# Recognition of a tail terminator by a helical minibinder

The target was a tail terminator, a protein of the kind that caps a bacteriophage tail. Its binding site spanned a sheet of strands, the flanking loops and a short stretch of helix. All structures and changes in binding described here were computed, and none was measured in the laboratory.

Target sequence: MTPLDVSDGIAAYLMDELRKLNETSDVATSPIRVWSGFLPRVDKNEDKRKLCPAVVVHPYSVSDADSSTVGITVLVTTYDEALTKGHVGLYHLLEVVRERLLSDNPVALKYEIKENTVNTTIPDDQPYPQWVGYLEFEVYIPVIRRNLNKIFTDNKVIE

Starting binder, 63 residues: SEAKRRILSKLELLANAVIPDIDDDELDSIMSMFESMVDKYGDEDDNQELQDELFSILVKMAR

Structure prediction before any mutation:
Amino acid sequence: MTPLDVSDGIAAYLMDELRKLNETSDVATSPIRVWSGFLPRVDKNEDKRKLCPAVVVHPYSVSDADSSTVGITVLVTTYDEALTKGHVGLYHLLEVVRERLLSDNPVALKYEIKENTVNTTIPDDQPYPQWVGYLEFEVYIPVIRRNLNKIFTDNKVIE
Amino acid sequence: SEAKRRILSKLELLANAVIPDIDDDELDSIMSMFESMVDKYGDEDDNQELQDELFSILVKMAR
């Protein structure tokens, strides 16, 4: 299980969950795009903000200590020009993502978020009319064990 | 350090998301500047304050 396996799996989970919520809504809403890795590059004449609303699941580290974990950032971004309520869509989408990940841990019955690593941030400064917030957490991955068979095989004459 | 890597990775993700028309050379230049600031002013106890300041710089670039 690699860092990209984790980010891809969580992105697929969020894509399905957010699609289900959109399908049960009586109000037509823009589809929420979910990406693994980075928000896609766009051509020079295209506005990247047209990708909003978007969720990006980004692996930033691997830690191999007593346990092995992948550090994950989930970026959430929306676009809303409303002068007094433009931020509301961001707060709502970020809360939905936070609630789904915390309540359905292990995510997709496979990706266990390490307890007491979850942090949610909405920066005070915002790139109006684009809005951003993010979650950070660690996800367990299998520990890579030293290959003792290689040590014993190398010490034996090949038969 | 691990703290340095975490803050820089997050800033790169954010820069890629919010700066219009950013190319690889511009992103590399911005990230080099952020790395220098993290090296000069960074400290594990103050990572959030530095991160907030660097993100504010990023927001100004996005405007």

The binder's first helix lay across the strands, with Leu13 against target Phe38, His58, Thr73 and Leu75. Its second helix offered Asp24 to target Arg41, and its third met the target loop from Pro123 to Pro127. Each mutant was made from, and compared with, the best binder so far, called the working design. All substitutions were in the binder.

## Val18Trp and Arg63Lys

Val18Trp with Arg63Lys produced looser predicted binding than the starting design. Val18 had rested on target Pro127; the larger indole also reached Gln130 and Val132, while Lys63 made no lasting contact. Binder Phe55 lost its packing on target Val132, suggesting that tryptophan crowded its neighbor. Neither substitution was kept.

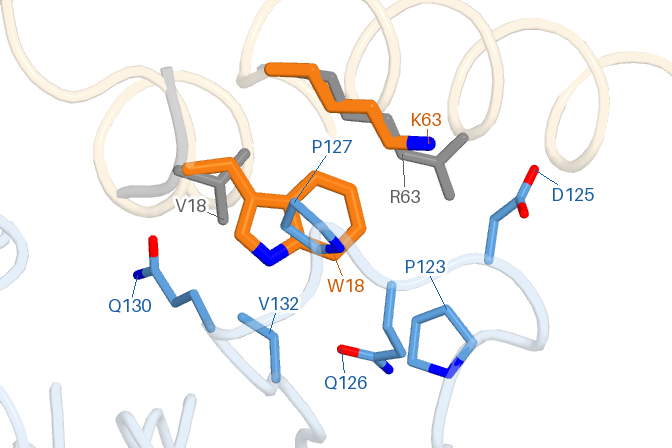
Val18Trp and Arg63Lys near target Asp125, Gln126, Pro127, Gln130 and Val132, with old side chains gray, new ones orange and target residues blue. Each close-up shows one of several predicted models, with close polar atoms joined by dashes; the description keeps to bonds found in a majority of the models.

## Arg6Lys and Asp24Gln

For Arg6Lys with Asp24Gln, computed binding was about unchanged. Lys6 still lay on target Tyr60 but lacked arginine's salt bridge to Glu136. Gln24 replaced a salt bridge to target Arg41 with a hydrogen bond. Neither ion pair appeared essential, and the working design stood.

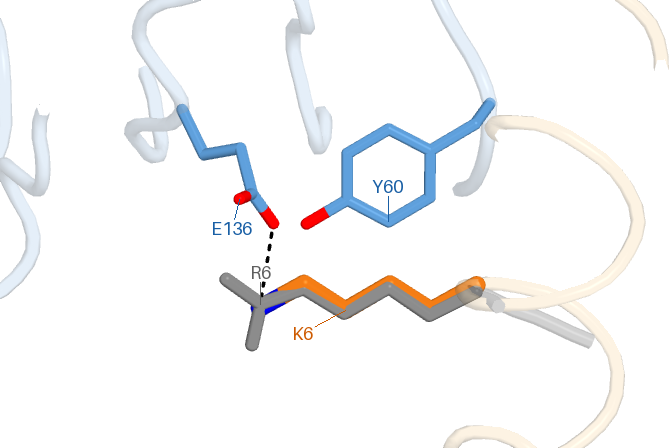
Arg6Lys beside target Tyr60 and Glu136.

## Val18Ile, Asp45Ile and Asp52Glu

Val18Ile, Asp45Ile and Asp52Glu together helped predicted binding. Ile18 extended the loop's packing from target Pro127 to Gln130. The longer Glu52 reached target Pro123 and hydrogen-bonded to the backbone of Asp124, despite their like charges. Position 45 stayed off the interface. Added reach plausibly explained the gain, and all three were carried forward.

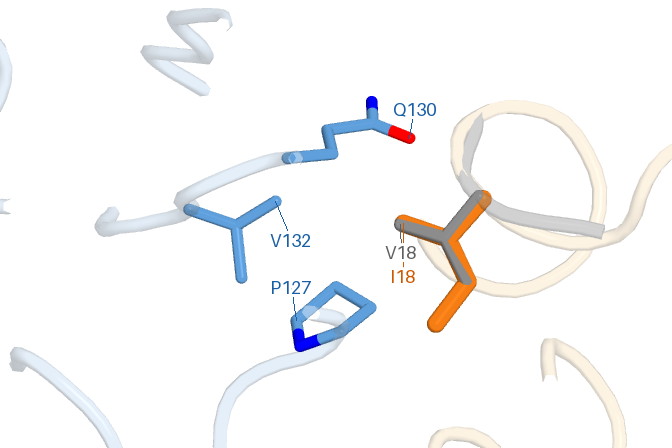
Val18Ile among target Pro127, Gln130 and Val132.

## Ala17Met and Ile18Thr

With Ala17Met and Ile18Thr, predicted binding was sharply down, and the mutant was discarded. It could not be placed reliably on the target. Ala17 had been close enough to hydrogen-bond to target Gln130 through its backbone, so methionine may have lacked room; threonine also offered less nonpolar surface to Pro127.

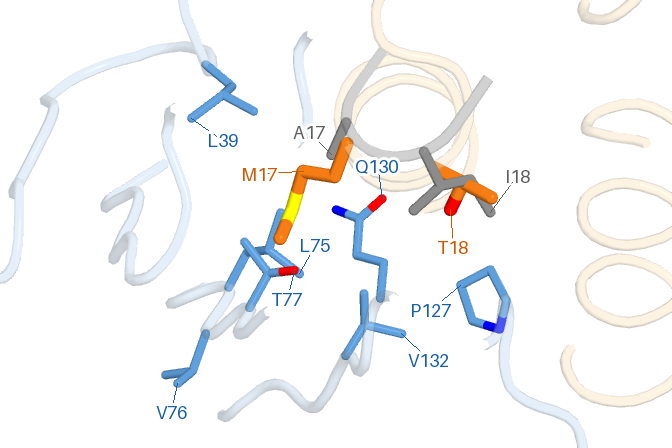
Ala17Met and Ile18Thr, laid onto the earlier pose, near target Leu75, Pro127, Gln130 and Val132.

## Glu2Asp, Glu52Tyr and Ala62Met

On introducing Glu2Asp, Glu52Tyr and Ala62Met, modelled binding deteriorated greatly. The shorter Asp2 lost a hydrogen bond to target Ser61. Tyr52 settled on target Thr121, abandoning Pro123 and the Asp124 backbone, while Met62 packed against Pro127. The new packing apparently failed to repay the lost interactions, and none was retained.

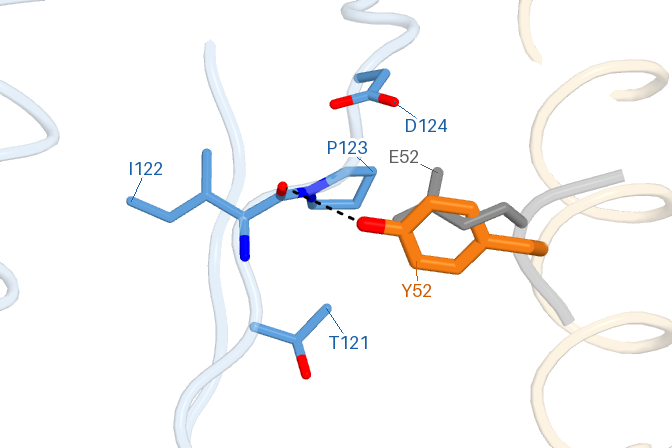
Glu52Tyr beside target Thr121, Pro123 and Asp124.

## Ala17Asp, Ile19Gly, Asp21Lys and Glu52His

The mutant bearing Ala17Asp, Ile19Gly, Asp21Lys and Glu52His was dropped, with far weaker predicted binding. No dependable pose emerged. Possible causes included a charge at the close-fitting position 17, a flexible glycine where Ile19 had made a backbone hydrogen bond to target Lys48, and loss of the Glu52 contacts.

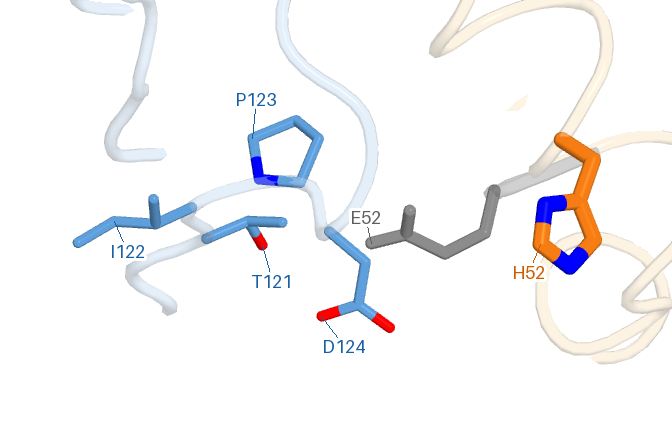
Glu52His, laid onto the earlier pose, near target Thr121, Pro123 and Asp124.

## Arg6Phe, Leu13Ser, Ile18Gln and Glu52Asn

Arg6Phe, Leu13Ser, Ile18Gln and Glu52Asn produced much looser predicted binding than the working design and were rejected. The binder's placement became uncertain. Small, polar serine could hardly fill the space that Leu13 had occupied among target Phe38, His58, Thr73 and Leu75, although the other substitutions also replaced contacting residues.

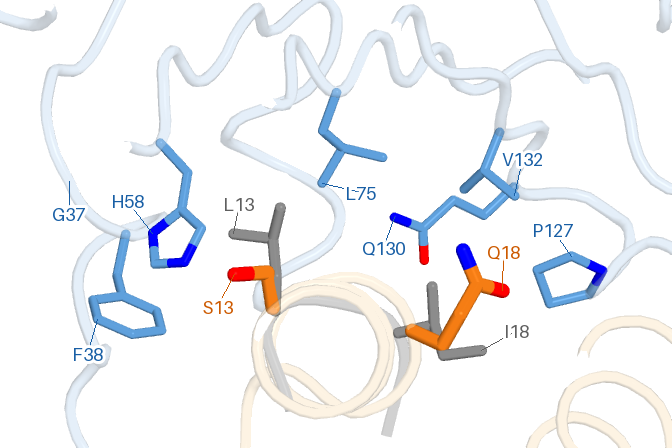
Leu13Ser and Ile18Gln, laid onto the earlier pose, near target Phe38, His58, Leu75, Pro127 and Gln130.

## Glu2Lys and Ile18Leu

For Glu2Lys with Ile18Leu, computed binding weakened, so the working design remained. Lys2 gave up the hydrogen bond to target Ser61. Leu18 kept its packing on target Pro127 and Gln130 and added Val132. As with tryptophan, reaching Val132 accompanied a poorer result, though neither substitution was tested alone.

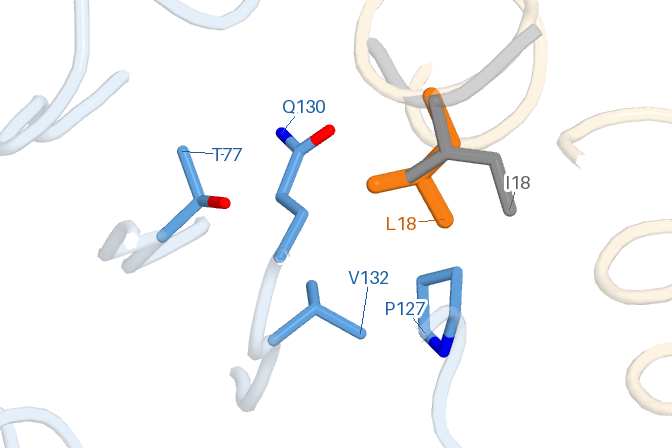
Ile18Leu among target Thr77, Pro127, Gln130 and Val132.

## Glu2Gly, Glu12Met, Asn16Gln and Arg63Glu

Glu2Gly, Glu12Met, Asn16Gln and Arg63Glu together hurt predicted binding and were set aside. Gly2 lost target Ser61, and Met12 left Phe38. Gln16 kept its backbone hydrogen bond to target Lys48 but lost asparagine's bonds to Arg41 and the Leu39 backbone. Glu63 forfeited a salt bridge to target Asp125 and a hydrogen bond to the Gln126 backbone. Any of these losses could have contributed.

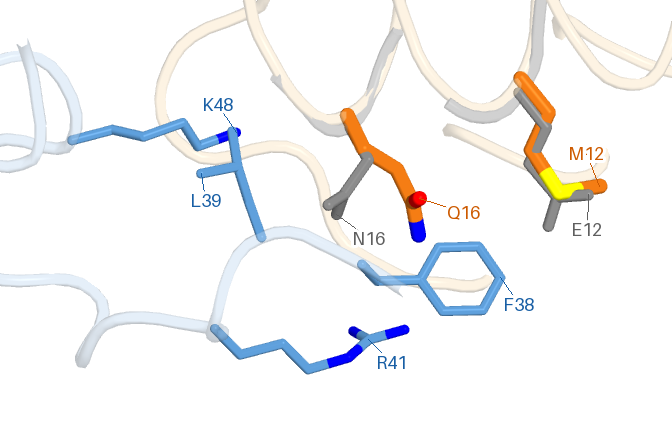
Asn16Gln and Glu12Met near target Phe38, Leu39, Arg41 and Lys48.

## Arg6Glu and Leu14Phe

With Arg6Glu and Leu14Phe, predicted binding was up, and both entered the working design. Glu6 surrendered the salt bridge to target Glu136 but packed against Tyr60 and Ser61. Leu14 had only grazed target Leu75 and Tyr134, whereas the broad phenyl ring engaged both. Binder Ser9 and Lys10 also settled onto target Tyr60, and Ala17 onto Leu75. Better seating of the helix seemed to outweigh lost hydrogen bonds from binder Glu2 and Asn16.

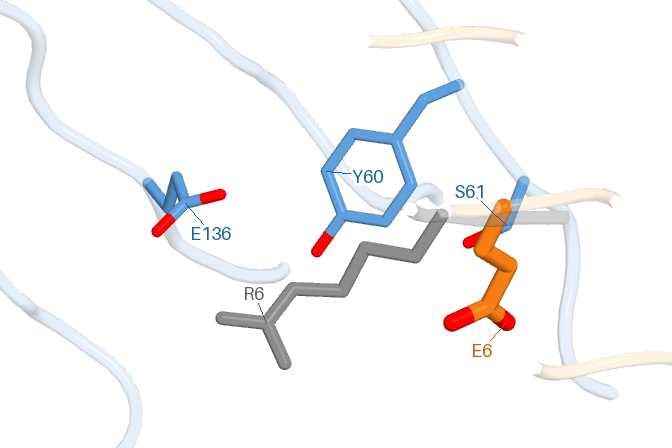
Arg6Glu beside target Tyr60, Ser61 and Glu136.

## Glu6Lys, Glu12Thr and Phe55Leu

On introducing Glu6Lys, Glu12Thr and Phe55Leu, modelled binding deteriorated severely, and the mutant was abandoned. Lys6 restored the salt bridge to target Glu136, but Thr12 drew back from Phe38, and Leu55 lost the ring's packing on Pro123 and Val132. Binder Ser9 and Lys10 also left target Tyr60. An ion pair apparently could not offset so much lost packing.

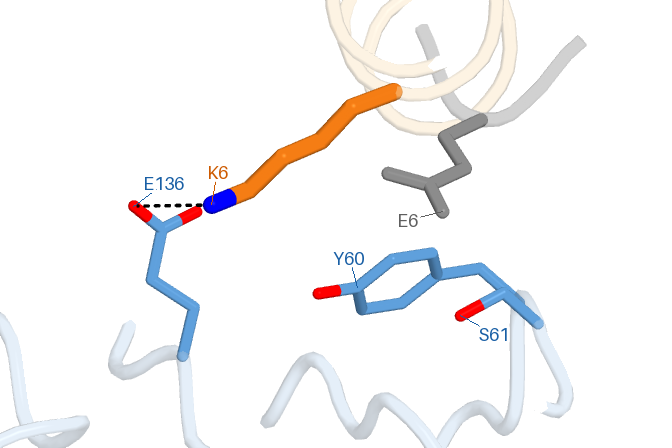
Glu6Lys beside target Tyr60, Ser61 and Glu136.

## Gln48Pro and Arg63Gln

The Gln48Pro and Arg63Gln mutant was predicted to bind less well and was dropped. Binder Gln48 had only skimmed the target, and Gln63 lost arginine's hydrogen bond to the target Gln126 backbone. Proline, lacking an amide hydrogen, may have disturbed the third helix; farther away, binder Ser9 and Lys10 slipped off target Tyr60.

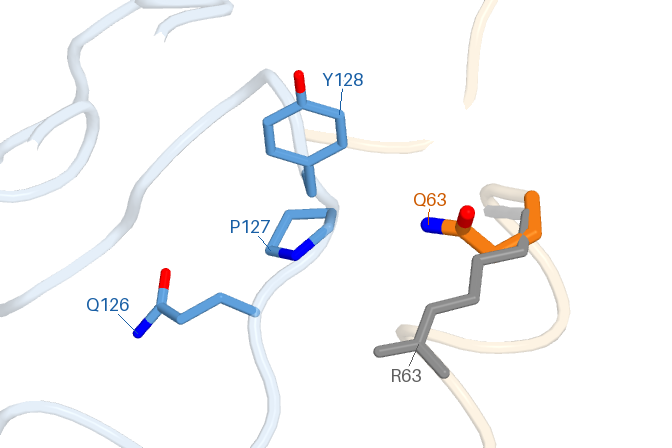
Arg63Gln near target Gln126, Pro127 and Tyr128.

## Lys10Met and Val59Gln

Lys10Met with Val59Gln produced far looser predicted binding, and neither was adopted. No convincing complex was found. Methionine could not reproduce the Lys10 salt bridge to target Glu136, and glutamine put a polar group where Val59 had nestled against target Asp125, Gln126 and Pro127. Either might have been responsible.

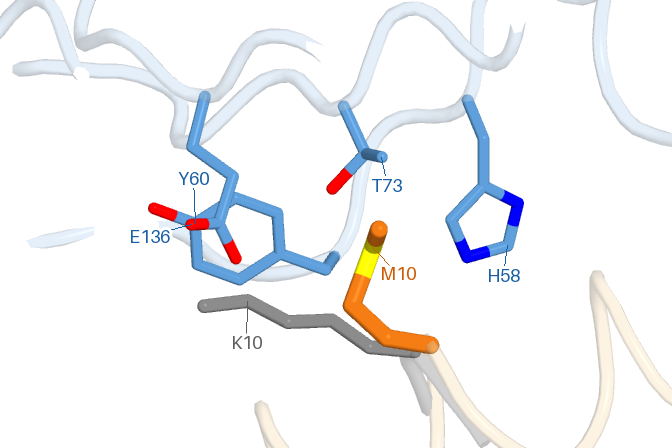
Lys10Met, laid onto the earlier pose, near target His58, Tyr60, Thr73 and Glu136.

## Gln48Lys, Gln51Met, Ala62Ser and Arg63Gln

For Gln48Lys, Gln51Met, Ala62Ser and Arg63Gln, computed binding was essentially unchanged, as the working design therefore was. Met51 lost glutamine's hydrogen bonds to target Tyr134 and Glu136, binder Lys48 made no lasting contact, and Ser62 and Gln63 only brushed the target. Binder Asn16 regained its bond to target Arg41, while packing on Tyr60 diminished.

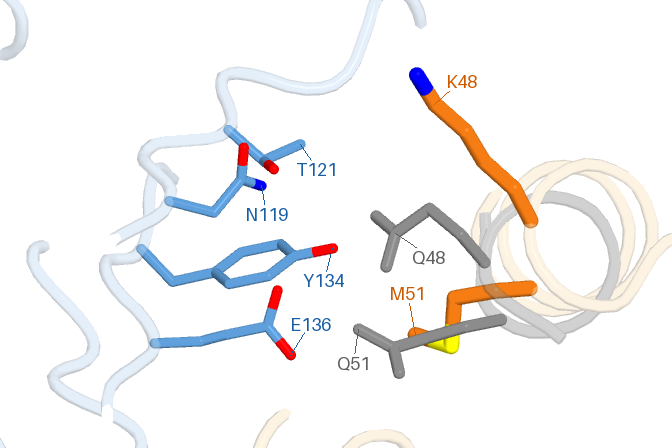
Gln51Met and Gln48Lys near target Asn119, Thr121, Tyr134 and Glu136.

## Leu13Asn and Gln48Phe

Leu13Asn with Gln48Phe badly hurt predicted binding, and the pair was rejected. The pose was again unresolved. Leu13 had packed among target Val56, His58, Thr73 and Leu75, where a polar amide would be costly to bury. The parallel with Leu13Ser implicated this position, without excluding an effect of binder Phe48.

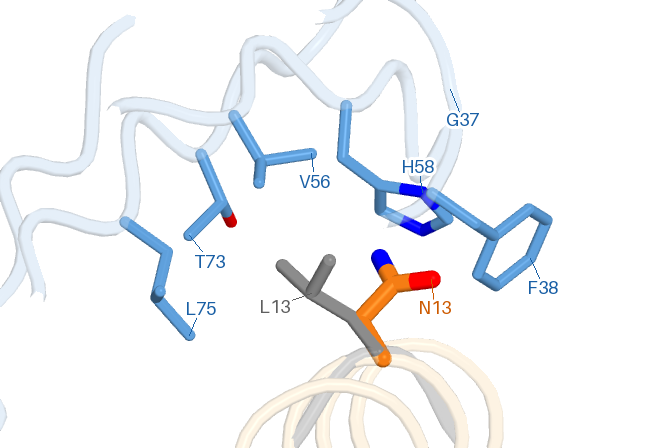
Leu13Asn, laid onto the earlier pose, among target Phe38, Val56, His58, Thr73 and Leu75.

## Ala62Ser and Arg63Gln

With Ala62Ser and Arg63Gln alone, predicted binding was up, and both were kept. These residues merely brushed target Pro127 and, for Gln63, Tyr128, so their own contacts did not explain the gain. Binder Asn16 recovered its hydrogen bond to target Arg41, and the Tyr60 packing survived. By comparison, Gln48Lys and Gln51Met had apparently cancelled this benefit earlier.

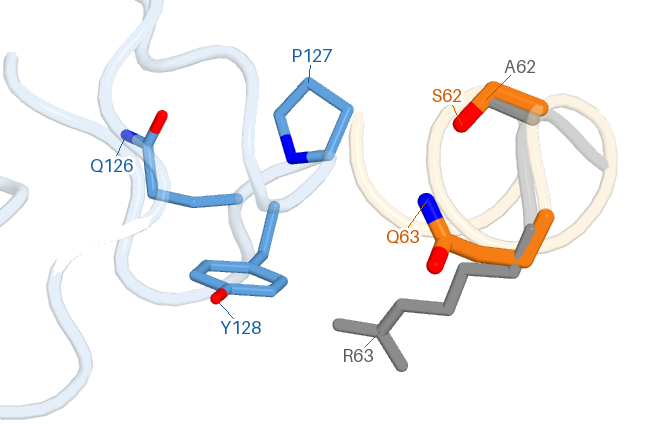
Arg63Gln and Ala62Ser near target Gln126, Pro127 and Tyr128.

## Ile22Trp, Asp23Thr, Leu27Met and Ser29Glu

On introducing Ile22Trp, Asp23Thr, Leu27Met and Ser29Glu, modelled binding improved, giving a new working design. Trp22 gained a hydrogen bond to target Arg41 through its backbone, while the other three made little or no contact. Binder Asn16 lost Arg41 but packed against target Leu39, and binder Ile18 and Ile19 engaged target Lys48. The benefit probably came from a better-seated loop.

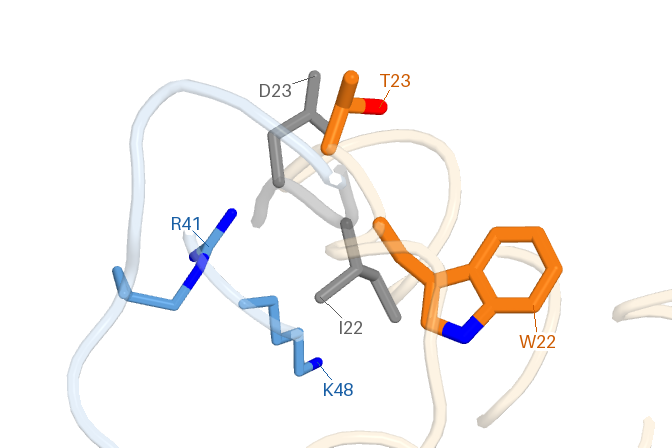
Ile22Trp and Asp23Thr near target Arg41 and Lys48.

## Phe14Asp, Asp21Gly, Glu52Arg and Phe55Ile

The mutant bearing Phe14Asp, Asp21Gly, Glu52Arg and Phe55Ile was dropped, being predicted to bind far worse. It had no trustworthy pose. Both phenyl rings that had packed on the target were gone, as were the Asp21 salt bridges to target Arg41 and Lys48. Glu52 was by then peripheral, making the other three the likelier causes.

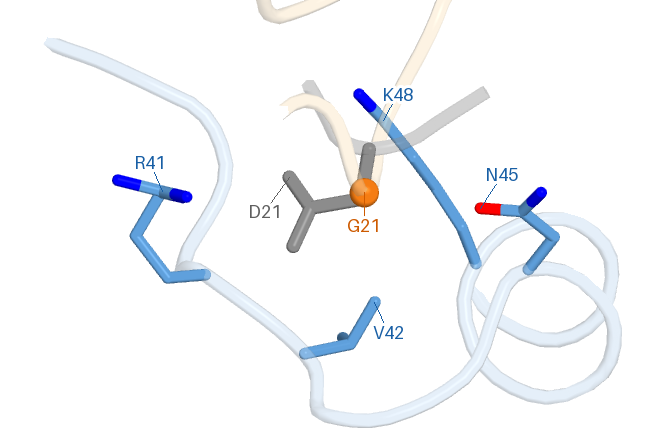
Asp21Gly, laid onto the earlier pose, near target Arg41, Val42, Asn45 and Lys48.

## What the target favored

The best design carried Arg6Glu, Leu14Phe, Val18Ile, Ile22Trp, Asp23Thr, Leu27Met, Ser29Glu, Asp45Ile, Asp52Glu, Ala62Ser and Arg63Gln. It was predicted to bind far better than the starting design, with a confidently modelled interface.

Final sequence: SEAKREILSKLELFANAIIPDWTDDEMDEIMSMFESMVDKYGDEIDNQELQEELFSILVKMSQ

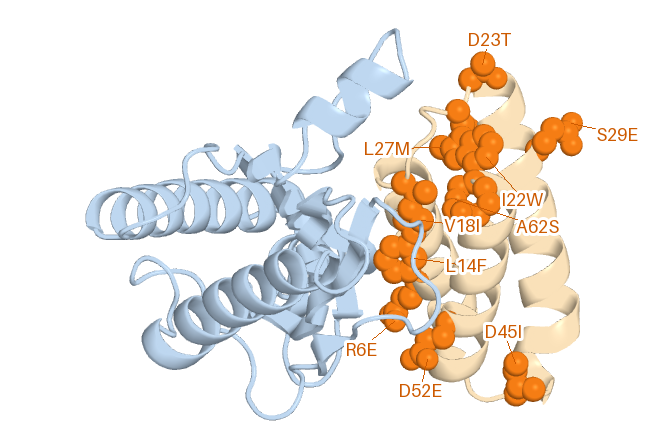
The final complex, with the target pale blue, the binder pale orange and side chains that differ from the start as orange spheres.

Because substitutions always came in groups, individual preferences remained inferences. The predictions favored a nonpolar center: binder Leu13 among target Val56, His58, Thr73 and Leu75, Phe14 on Leu75 and Tyr134, and a small Ala17 beside them. Along the target loop from Pro123 to Pro127, they favored isoleucine at binder position 18, an aromatic ring at 55 and a compact valine at 59.

Around this center, the favored binder kept positions 6, 9 and 10 against target Tyr60, with Lys10 paired to Glu136. Asn16 hydrogen-bonded to the target Leu39 backbone, and Gln51 to Tyr134 and Glu136. In the binder loop, Ile19 packed against target Lys48, Arg49, Tyr79 and Gln130, while acidic Asp21 met Arg41 and Lys48.

The predictions argued against polar residues at binder positions 13, 14, 18 and 59, bulk or charge at 17, smaller side chains at 55, glycine at 19 or 21, and proline at 48. Salt bridges from positions 6 and 63 appeared dispensable, and were not worth preserving at the expense of close packing.